# Nanobody binders against a HicB-like antitoxin from Secundilactobacillus

The target is a HicB-like antitoxin domain-containing protein from Secundilactobacillus, and the chain used here may be only one domain of it. HicB antitoxins are known for neutralising their partner toxin, HicA. The binder is a nanobody (VHH). Structures and outcomes alike are computed, not measured: each effect comes from comparing how a structure prediction model rates the interfaces. Whether any of these designs really binds is unknown.

Target sequence: MAQRLVYPAIFDPTVMINRVQITVPDVPGVKVMGTTNEQAAQKAAEAVGKELVKSNDELPVPSTPGELKTKPGQTVSFIVLDLDEYRK

Starting binder sequence: EVQLVESGGGLVQAGGSLRLFCAASGFTVSDYMMAWLRQAPGKRREWVALILPDGSTIYADSVKDRFTISRDNAKNTVSLQMNSLKPEDTAIYFCARLSPNEGVLWGQGTQVTVSS

Modelled complex:
């Protein structure tokens, strides 16, 4: 029933001390900062959800984690969201 | 040593079923987001199913209602039950562990071939 979506994301703890930046390459314009991986991931999910509900266009196809280029110190994980939470 | 080893692949007729297993060593599977991905010949590797630490599951649309990801904490394994298999499901299937702190750990893959 819920429209659950998964996108790979880059977690970067090197941008600012005690912070984690997340970018989502498949959803351009999403860049968030959190104080923990969990907070940053929640902000990223919200940002992705808000961006994707703006249009009726087809959803971006998720990349695989191995396709994302990372720099030393960065890691890749999945952002999971329920798109229905951002409708309305 | 931290390691994932997939097994259970093989040749199966369309409409058939197959169960894949992913044995983890060096860490506890229930502590991590675990995933199955697959790569068909000449195509990009794509995600198939996830199981989160809390036990909730998420599936790609192409396999929804046909595939079931589960885990066995006693055996420290993750499995993928694949039903109603189609030739399009032919691929190498990979188990992965995802962690923001540790990155992605991949298994070596197991081949699934679905004949028509």
């Amino acid at each position: 029933m819920a429209q659950r979506l998964v996108y790979p994301a880059i977690f970067d703890p090197t941008v600012m001390i005690n912070r984690v930046q997340i970018t989502v390459p498949d959803v351009p314009g999403v860049k968030v900062m959190g104080t923990t991986n969990e907070q940053a991931a929640q902000k990223a999910a919200e940002a992705v959800g808000k961006e994707l509900v703006k249009s009726n266009d087809e959803l971006p196809v998720p990349s695989t984690p191995g396709e994302l280029k990372t720099k030393p110190g960065q890691t890749v994980s999945f952002i999971v969201l329920d798109l229905d939470e951002y409708r309305k | 040593e931290v390691q994932l080893v997939e097994s259970g692949g093989g040749l199966v007729q369309a409409g058939g079923s197959l169960r894949l297993f992913c044995a983890a060593s060096g860490f506890t599977v229930s502590d991590y987001m675990m995933a199955w991905l697959r790569q068909a010949p000449g195509k990009r590797r794509e995600w198939v199913a996830l199981i989160l630490p809390d036990g909730s599951t998420i599936y790609a649309d192409s396999v929804k209602d046909r595939f079931t990801i589960s885990r066995d904490n006693a055996k420290n394994t993750v499995s993928l039950q694949m039903n109603s298999l189609k030739p399009e499901d032919t691929a190498i299937y990979f188990c992965a562990r995802l962690s923001p702190n540790e990155g992605v750990l991949w298994g070596q893959g197991t081949q699934v071939t679905v004949s028509s």

Numbering counts along each chain as shown and follows no antibody scheme.

## The site

The nanobody sits over a mixed surface of the target. Two strands supply R4, L5, V6 and F11, and V76, S77, F78 and V80. A helix adds N37, E38 and A41, and a proline-bearing stretch, P62 to E67, lies at the edge. The surface is largely greasy, with charge at R4, E38 and E67 and exposed backbone along the strands.

In the starting design, framework residue W47 covers V6 and P62, while R44 forms a salt bridge with E67. In CDR2, L50 and I58 sit on the strand residues. In CDR3, L98 covers F78, P100 reaches F11, N37 and S77, and N101 hydrogen-bonds to N37. Each round below mutates the best design so far, called the reference.

## L52E/L98N/P100L/N101D

Taken on its own, the L52E/L98N/P100L/N101D variant is predicted to bind the target more tightly than the starting design, and it becomes the reference. In CDR2, L52 only grazes R4 and V80, whereas E52 forms a salt bridge with R4, a natural match of opposite charges. In CDR3, N98 keeps contact with F78 and adds a side-chain hydrogen bond to its backbone. L100 settles against F11 and A41, and D101 keeps the hydrogen bond to N37. The four mutations arrive together, so none can claim the gain.

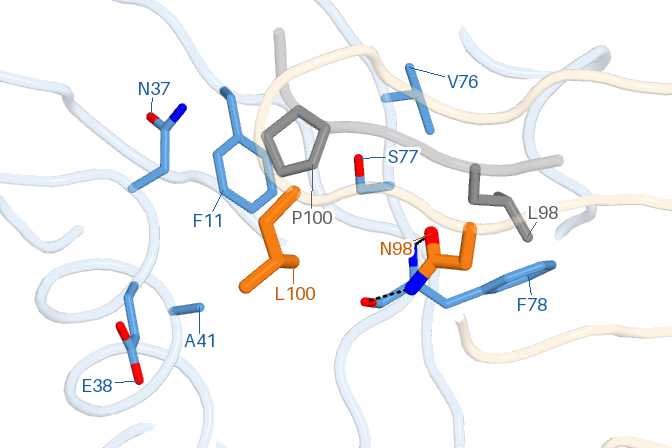
P100L and L98N beside target residues F11, N37, A41, S77 and F78, with the old side chains gray, the new ones orange and the target's residues blue. Throughout, dashed lines are the polar contacts of just the one model drawn; a bond that most other predictions lack is treated as absent in the text.

## G103M/V104M

The binder bearing G103M/V104M is predicted to engage the target far less tightly than the reference, which stays in place. Both positions are in CDR3. In the reference, G103 lies lightly along T75, V76 and S77, while V104 covers P65, S77 and F78 and pairs backbone to backbone with V76. The model finds no placement it trusts for the variant, so its contacts cannot be read. Two long side chains may be too bulky for this close-fitting stretch.

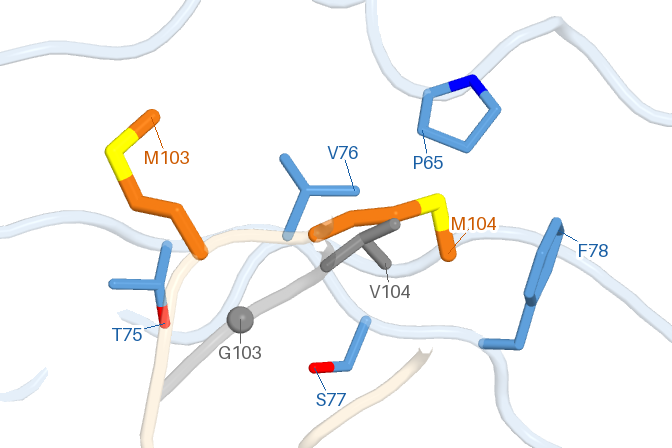
V104M and G103M beside target residues P65, T75, V76, S77 and F78.

## L50V/G103Y

L50V/G103Y is predicted to weaken binding to the target greatly, and the reference is kept. L50, in CDR2, rests on V6 of the target; valine is also greasy but shorter. At G103, tyrosine puts a large ring where there was no side chain at all. The predicted complex is too uncertain to show new contacts. The size of the tyrosine is a plausible cause, though L50V cannot be cleared.

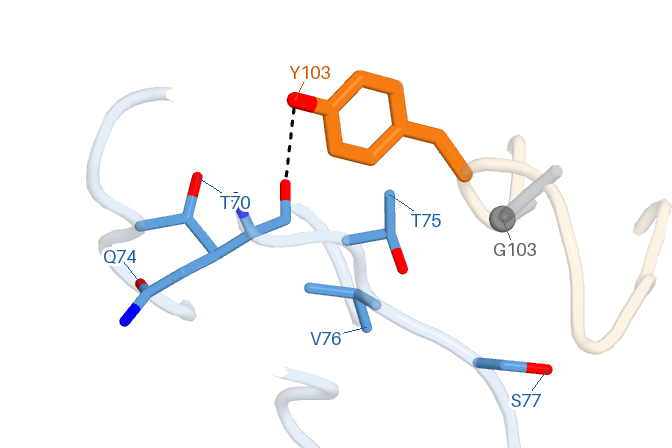
G103Y beside target residues T70, Q74, T75, V76 and S77.

## L100F/G103I

The predicted binding of the L100F/G103I variant falls far short of the reference, which carries on unchanged. L100 covers F11 and A41 of the target, and its backbone hydrogen-bonds to N37. Phenylalanine is still greasy but bulkier, and isoleucine adds a branched side chain at G103. No dependable pose emerges. Excess bulk at either position, or both, could be responsible.

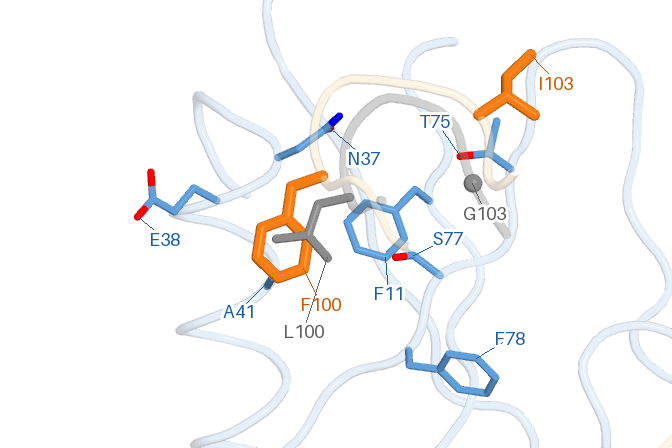
L100F and G103I beside target residues F11, N37, E38, A41, T75, S77 and F78.

## D101E/G103Y

Taken on its own, the D101E/G103Y variant is predicted to bind the target far less tightly than the reference, so nothing is carried forward. D101 hydrogen-bonds to N37 on the target's helix. Glutamate keeps the negative charge but is longer, while G103Y again brings a large ring to the strand edge. The model cannot settle on a binding mode. Added size is the common thread, but the round does not separate the two mutations.

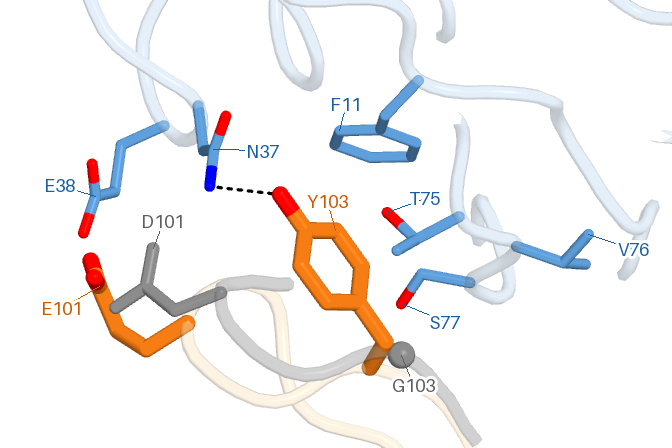
G103Y and D101E beside target residues F11, N37, E38, T75, V76 and S77.

## N98L/S99E

The binder bearing N98L/S99E is predicted to engage the target far less tightly than the reference, which remains. N98 touches S77 and F78 and hydrogen-bonds through its side chain to the backbone of F78. Leucine cannot make that bond. S99 hydrogen-bonds to S77 through its own backbone, and glutamate adds charge and length there. With the variant's pose unresolved, the lost polar group at 98 is a reasonable suspect, not a proven one.

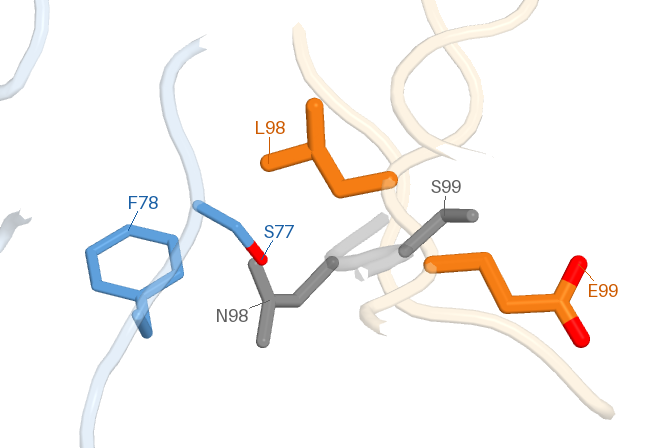
N98L and S99E beside target residues S77 and F78.

## L50Y/E52D/L100V/V104P

L50Y/E52D/L100V/V104P is predicted to weaken binding to the target greatly, and the reference holds. The mutations touch four working positions: L50 on V6, E52 paired with R4, L100 on F11 and A41, and V104 against P65, S77 and F78. The model gives no reliable interface for the combination. V104P is one likely contributor, because proline lacks the backbone N–H that other residues can offer for hydrogen bonding, but the other three may matter as much.

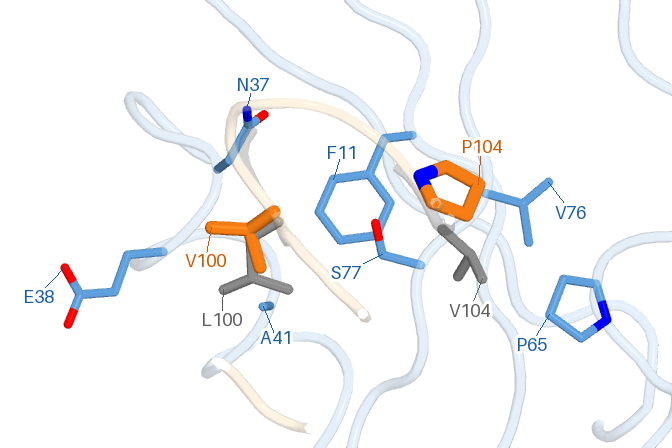
L100V and V104P, with the variant laid onto the earlier design's pose, beside target residues F11, N37, E38, A41, P65, V76 and S77.

## M33I/E52L

The predicted binding of the M33I/E52L variant roughly parallels the reference, which is retained. M33, in CDR1, lies against V80 of the target, and I33 makes only slight contact with it. L52 loses the salt bridge with R4 and merely brushes that residue. Little is predicted to change despite the thinner contacts, which suggests that the salt bridge is not indispensable in this setting.

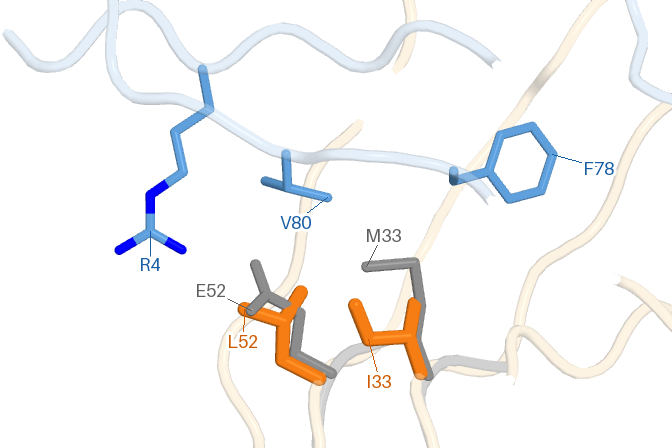
M33I and E52L beside target residues R4, F78 and V80.

## M33I/S56E

Taken on its own, the M33I/S56E variant is predicted to bind the target more tightly than the reference, and it takes over that role. I33 now covers both F78 and V80. In CDR2, S56 had only a glancing contact with R4, while E56 lies against it, where opposite charges should be favorable. Framework residue W47 also gains contact with T64 and P65 and a side-chain hydrogen bond to the backbone of S63. The two mutations share the credit.

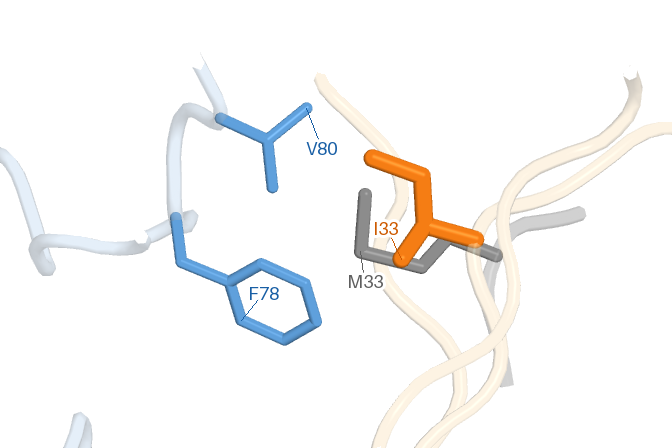
M33I beside target residues F78 and V80.

## E52L/G103S

The binder bearing E52L/G103S is predicted to engage the target far less tightly than the reference, which stays. E52 pairs with R4 and also lies against V80; leucine cannot keep the charge pairing. G103S adds only a small polar side chain near V76 and S77, yet the pose is lost. Since E52L was tolerated alongside M33I, suspicion leans toward G103S, although the reference has changed since then.

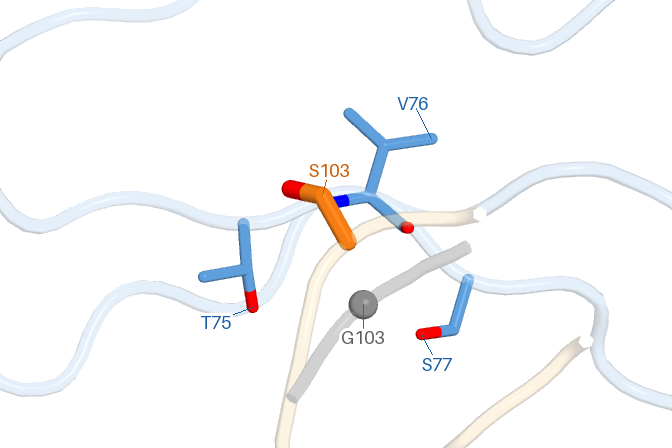
G103S beside target residues T75, V76 and S77.

## D54N/I58L

D54N/I58L is predicted to strengthen binding to the target, and the variant becomes the reference. Both positions are in CDR2. Residue 54 has no steady contact with the target before or after. I58 covers R4, L5 and V80, whereas L58 covers R4, L5 and V6, so a similar greasy side chain shifts its footprint along the strands. That may help, but the contacts do not show how much D54N adds.

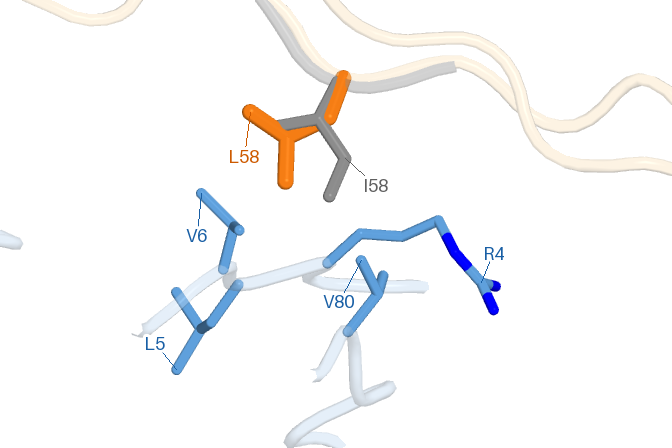
I58L beside target residues R4, L5, V6 and V80.

## L58G/L100H/D101N/V104I

The predicted binding of the L58G/L100H/D101N/V104I variant falls far short of the reference, which is kept. H100 holds the contacts of L100 with F11, E38 and A41 and adds hydrogen bonds to E38 and to the backbone of F78. N101 still bonds to N37. G58, however, only skims R4, and I104 loses the backbone pairing with V76. Removing the greasy side chain at 58 probably costs something, but the four effects cannot be separated.

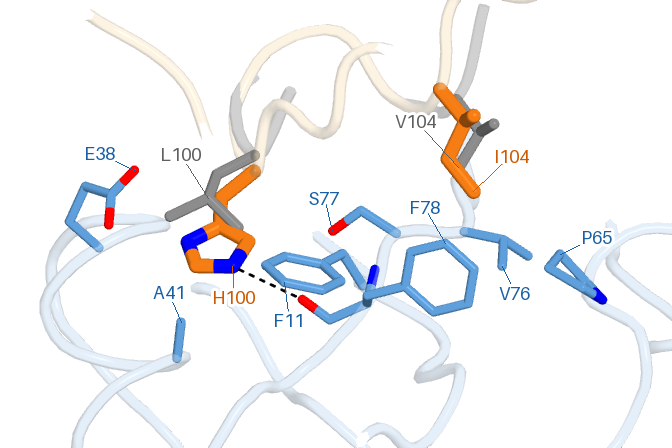
L100H and V104I beside target residues F11, E38, A41, P65, V76, S77 and F78.

## D101Q/G103S

Taken on its own, the D101Q/G103S variant is predicted to bind the target far less tightly than the reference, which continues. Q101 keeps the hydrogen bond to N37, and S103 gains a side-chain hydrogen bond to the backbone of V76. On paper the interface looks richer, so the contacts do not explain the result. It is a reminder that an extra hydrogen bond need not mean a better predicted binder.

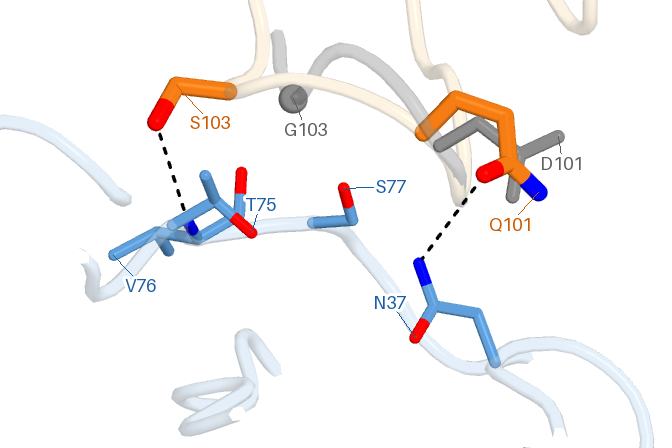
G103S and D101Q beside target residues N37, T75, V76 and S77.

## N98W/L100F

The binder bearing N98W/L100F is predicted to engage the target far less tightly than the reference, which stands. N98 bonds to the backbone of F78, and L100 fills the space by F11, E38 and A41. Both replacements are large aromatic residues, and the model no longer places the binder with confidence. Crowding is the simplest inference, with the loss of the asparagine's polar group a second possibility.

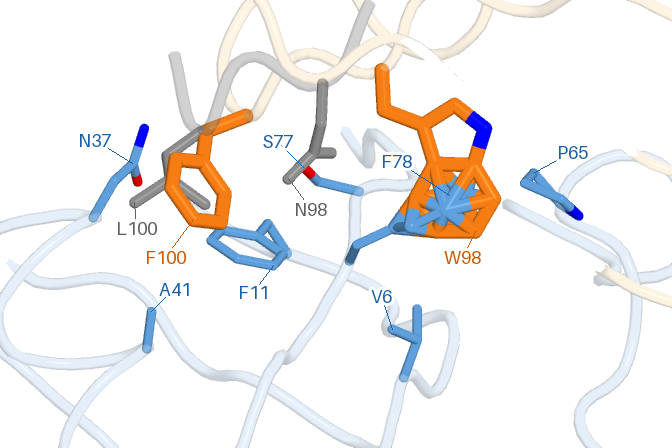
L100F and N98W beside target residues V6, F11, N37, A41, P65, S77 and F78.

## S99G/G103A

S99G/G103A is predicted to weaken binding to the target greatly, and the reference remains. S99 contributes a backbone hydrogen bond to S77, which glycine could in principle still make. G103A adds just one methyl group beside V76 and S77. Even so, no trustworthy pose results. The changes are small and the contacts give no clear reason, so the blame stays shared.

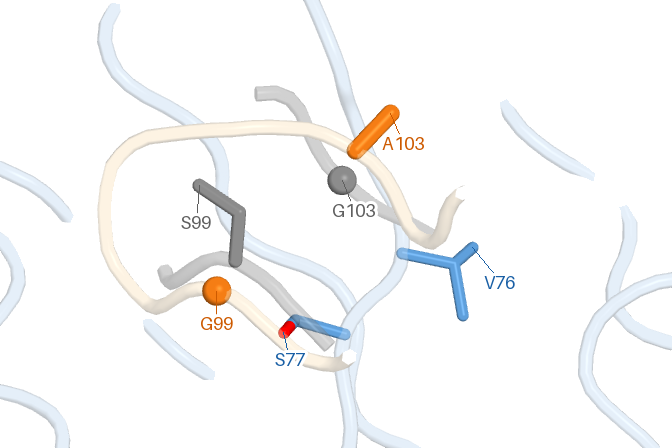
S99G and G103A beside target residues V76 and S77.

## S99Q/D101T

The predicted binding of the S99Q/D101T variant roughly parallels the reference, which is retained. Q99 keeps the backbone hydrogen bond to S77, and T101 keeps the hydrogen bond to N37. Both new side chains are polar, and preserving these two contacts probably accounts for the near-even outcome.

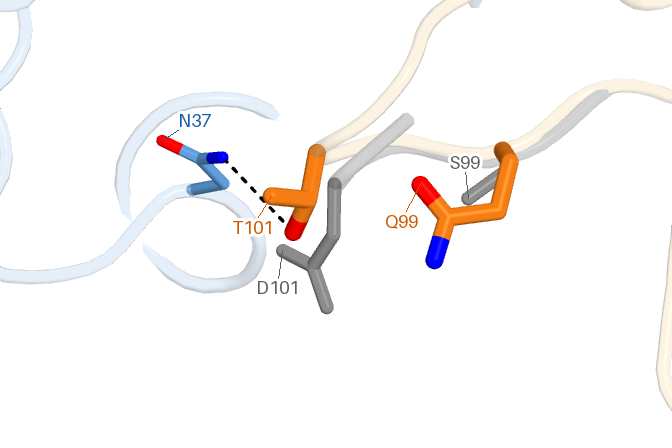
D101T and S99Q beside target residue N37.

## I33V/L100W/D101L/V104L

Taken on its own, the I33V/L100W/D101L/V104L variant is predicted to bind the target far less tightly than the reference, which is not replaced. I33 covers F78 and V80, L100 sits by F11, E38 and A41, D101 bonds to N37, and V104 lies on P65, S77 and F78. The variant has no confident placement. Leucine at 101 cannot offer a side-chain hydrogen bond to N37, and tryptophan at 100 is much larger, so either could contribute.

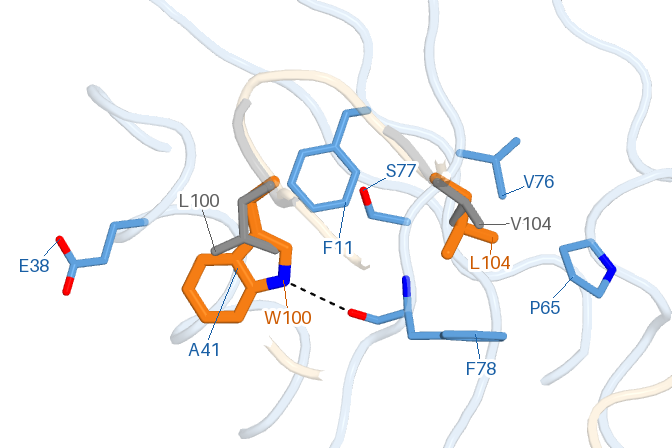
L100W and V104L beside target residues F11, E38, A41, P65, V76, S77 and F78.

## The best design

The overall best is the D54N/I58L variant, which also carries the mutations kept earlier: M33I, L52E, S56E, L98N, P100L and N101D. It is predicted to bind far more tightly than the starting design.

Final binder sequence: EVQLVESGGGLVQAGGSLRLFCAASGFTVSDYIMAWLRQAPGKRREWVALIEPNGETLYADSVKDRFTISRDNAKNTVSLQMNSLKPEDTAIYFCARNSLDEGVLWGQGTQVTVSS

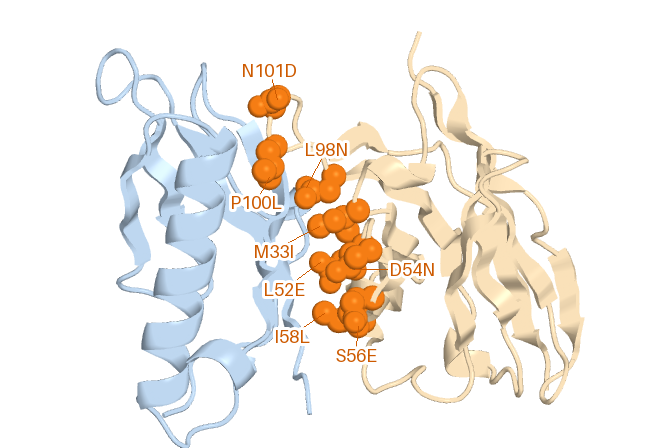
The whole final complex, with the target pale blue, the binder pale orange and the side chains that differ from the start shown as orange spheres.

## What this target wants from a binder

The predictions favor a greasy core framed by a few well-placed polar contacts. In CDR3, leucine at 100 suits the pocket by F11 and A41: valine, phenylalanine, histidine and tryptophan all appear only in much weaker combinations. Valine at 104 is likewise the safest choice beside P65 and F78. Asparagine at 98 supplies a side-chain bond to the backbone of F78, and leucine or tryptophan there fares badly in company. Position 101 calls for a short polar side chain that reaches N37; aspartate serves, and threonine is tolerated. Position 99 works through its backbone, so its side chain has some freedom, as glutamine shows.

Position 103 gives the most consistent warning. Every replacement for glycine, from alanine to tyrosine, coincides with a large predicted loss, though always beside another mutation. It is best left alone.

In CDR2, leucine at 50 and 58 covers the strand around V6, and acidic residues at 52 and 56 suit R4, though the one at 52 looks helpful rather than essential. Isoleucine at 33 fits against F78 and V80. Framework residues W47, L37, R44 and W106 also touch the target but are never varied, so their importance remains untested. Above all, the predictions advise against added bulk in CDR3 and against judging a design by its hydrogen bonds alone.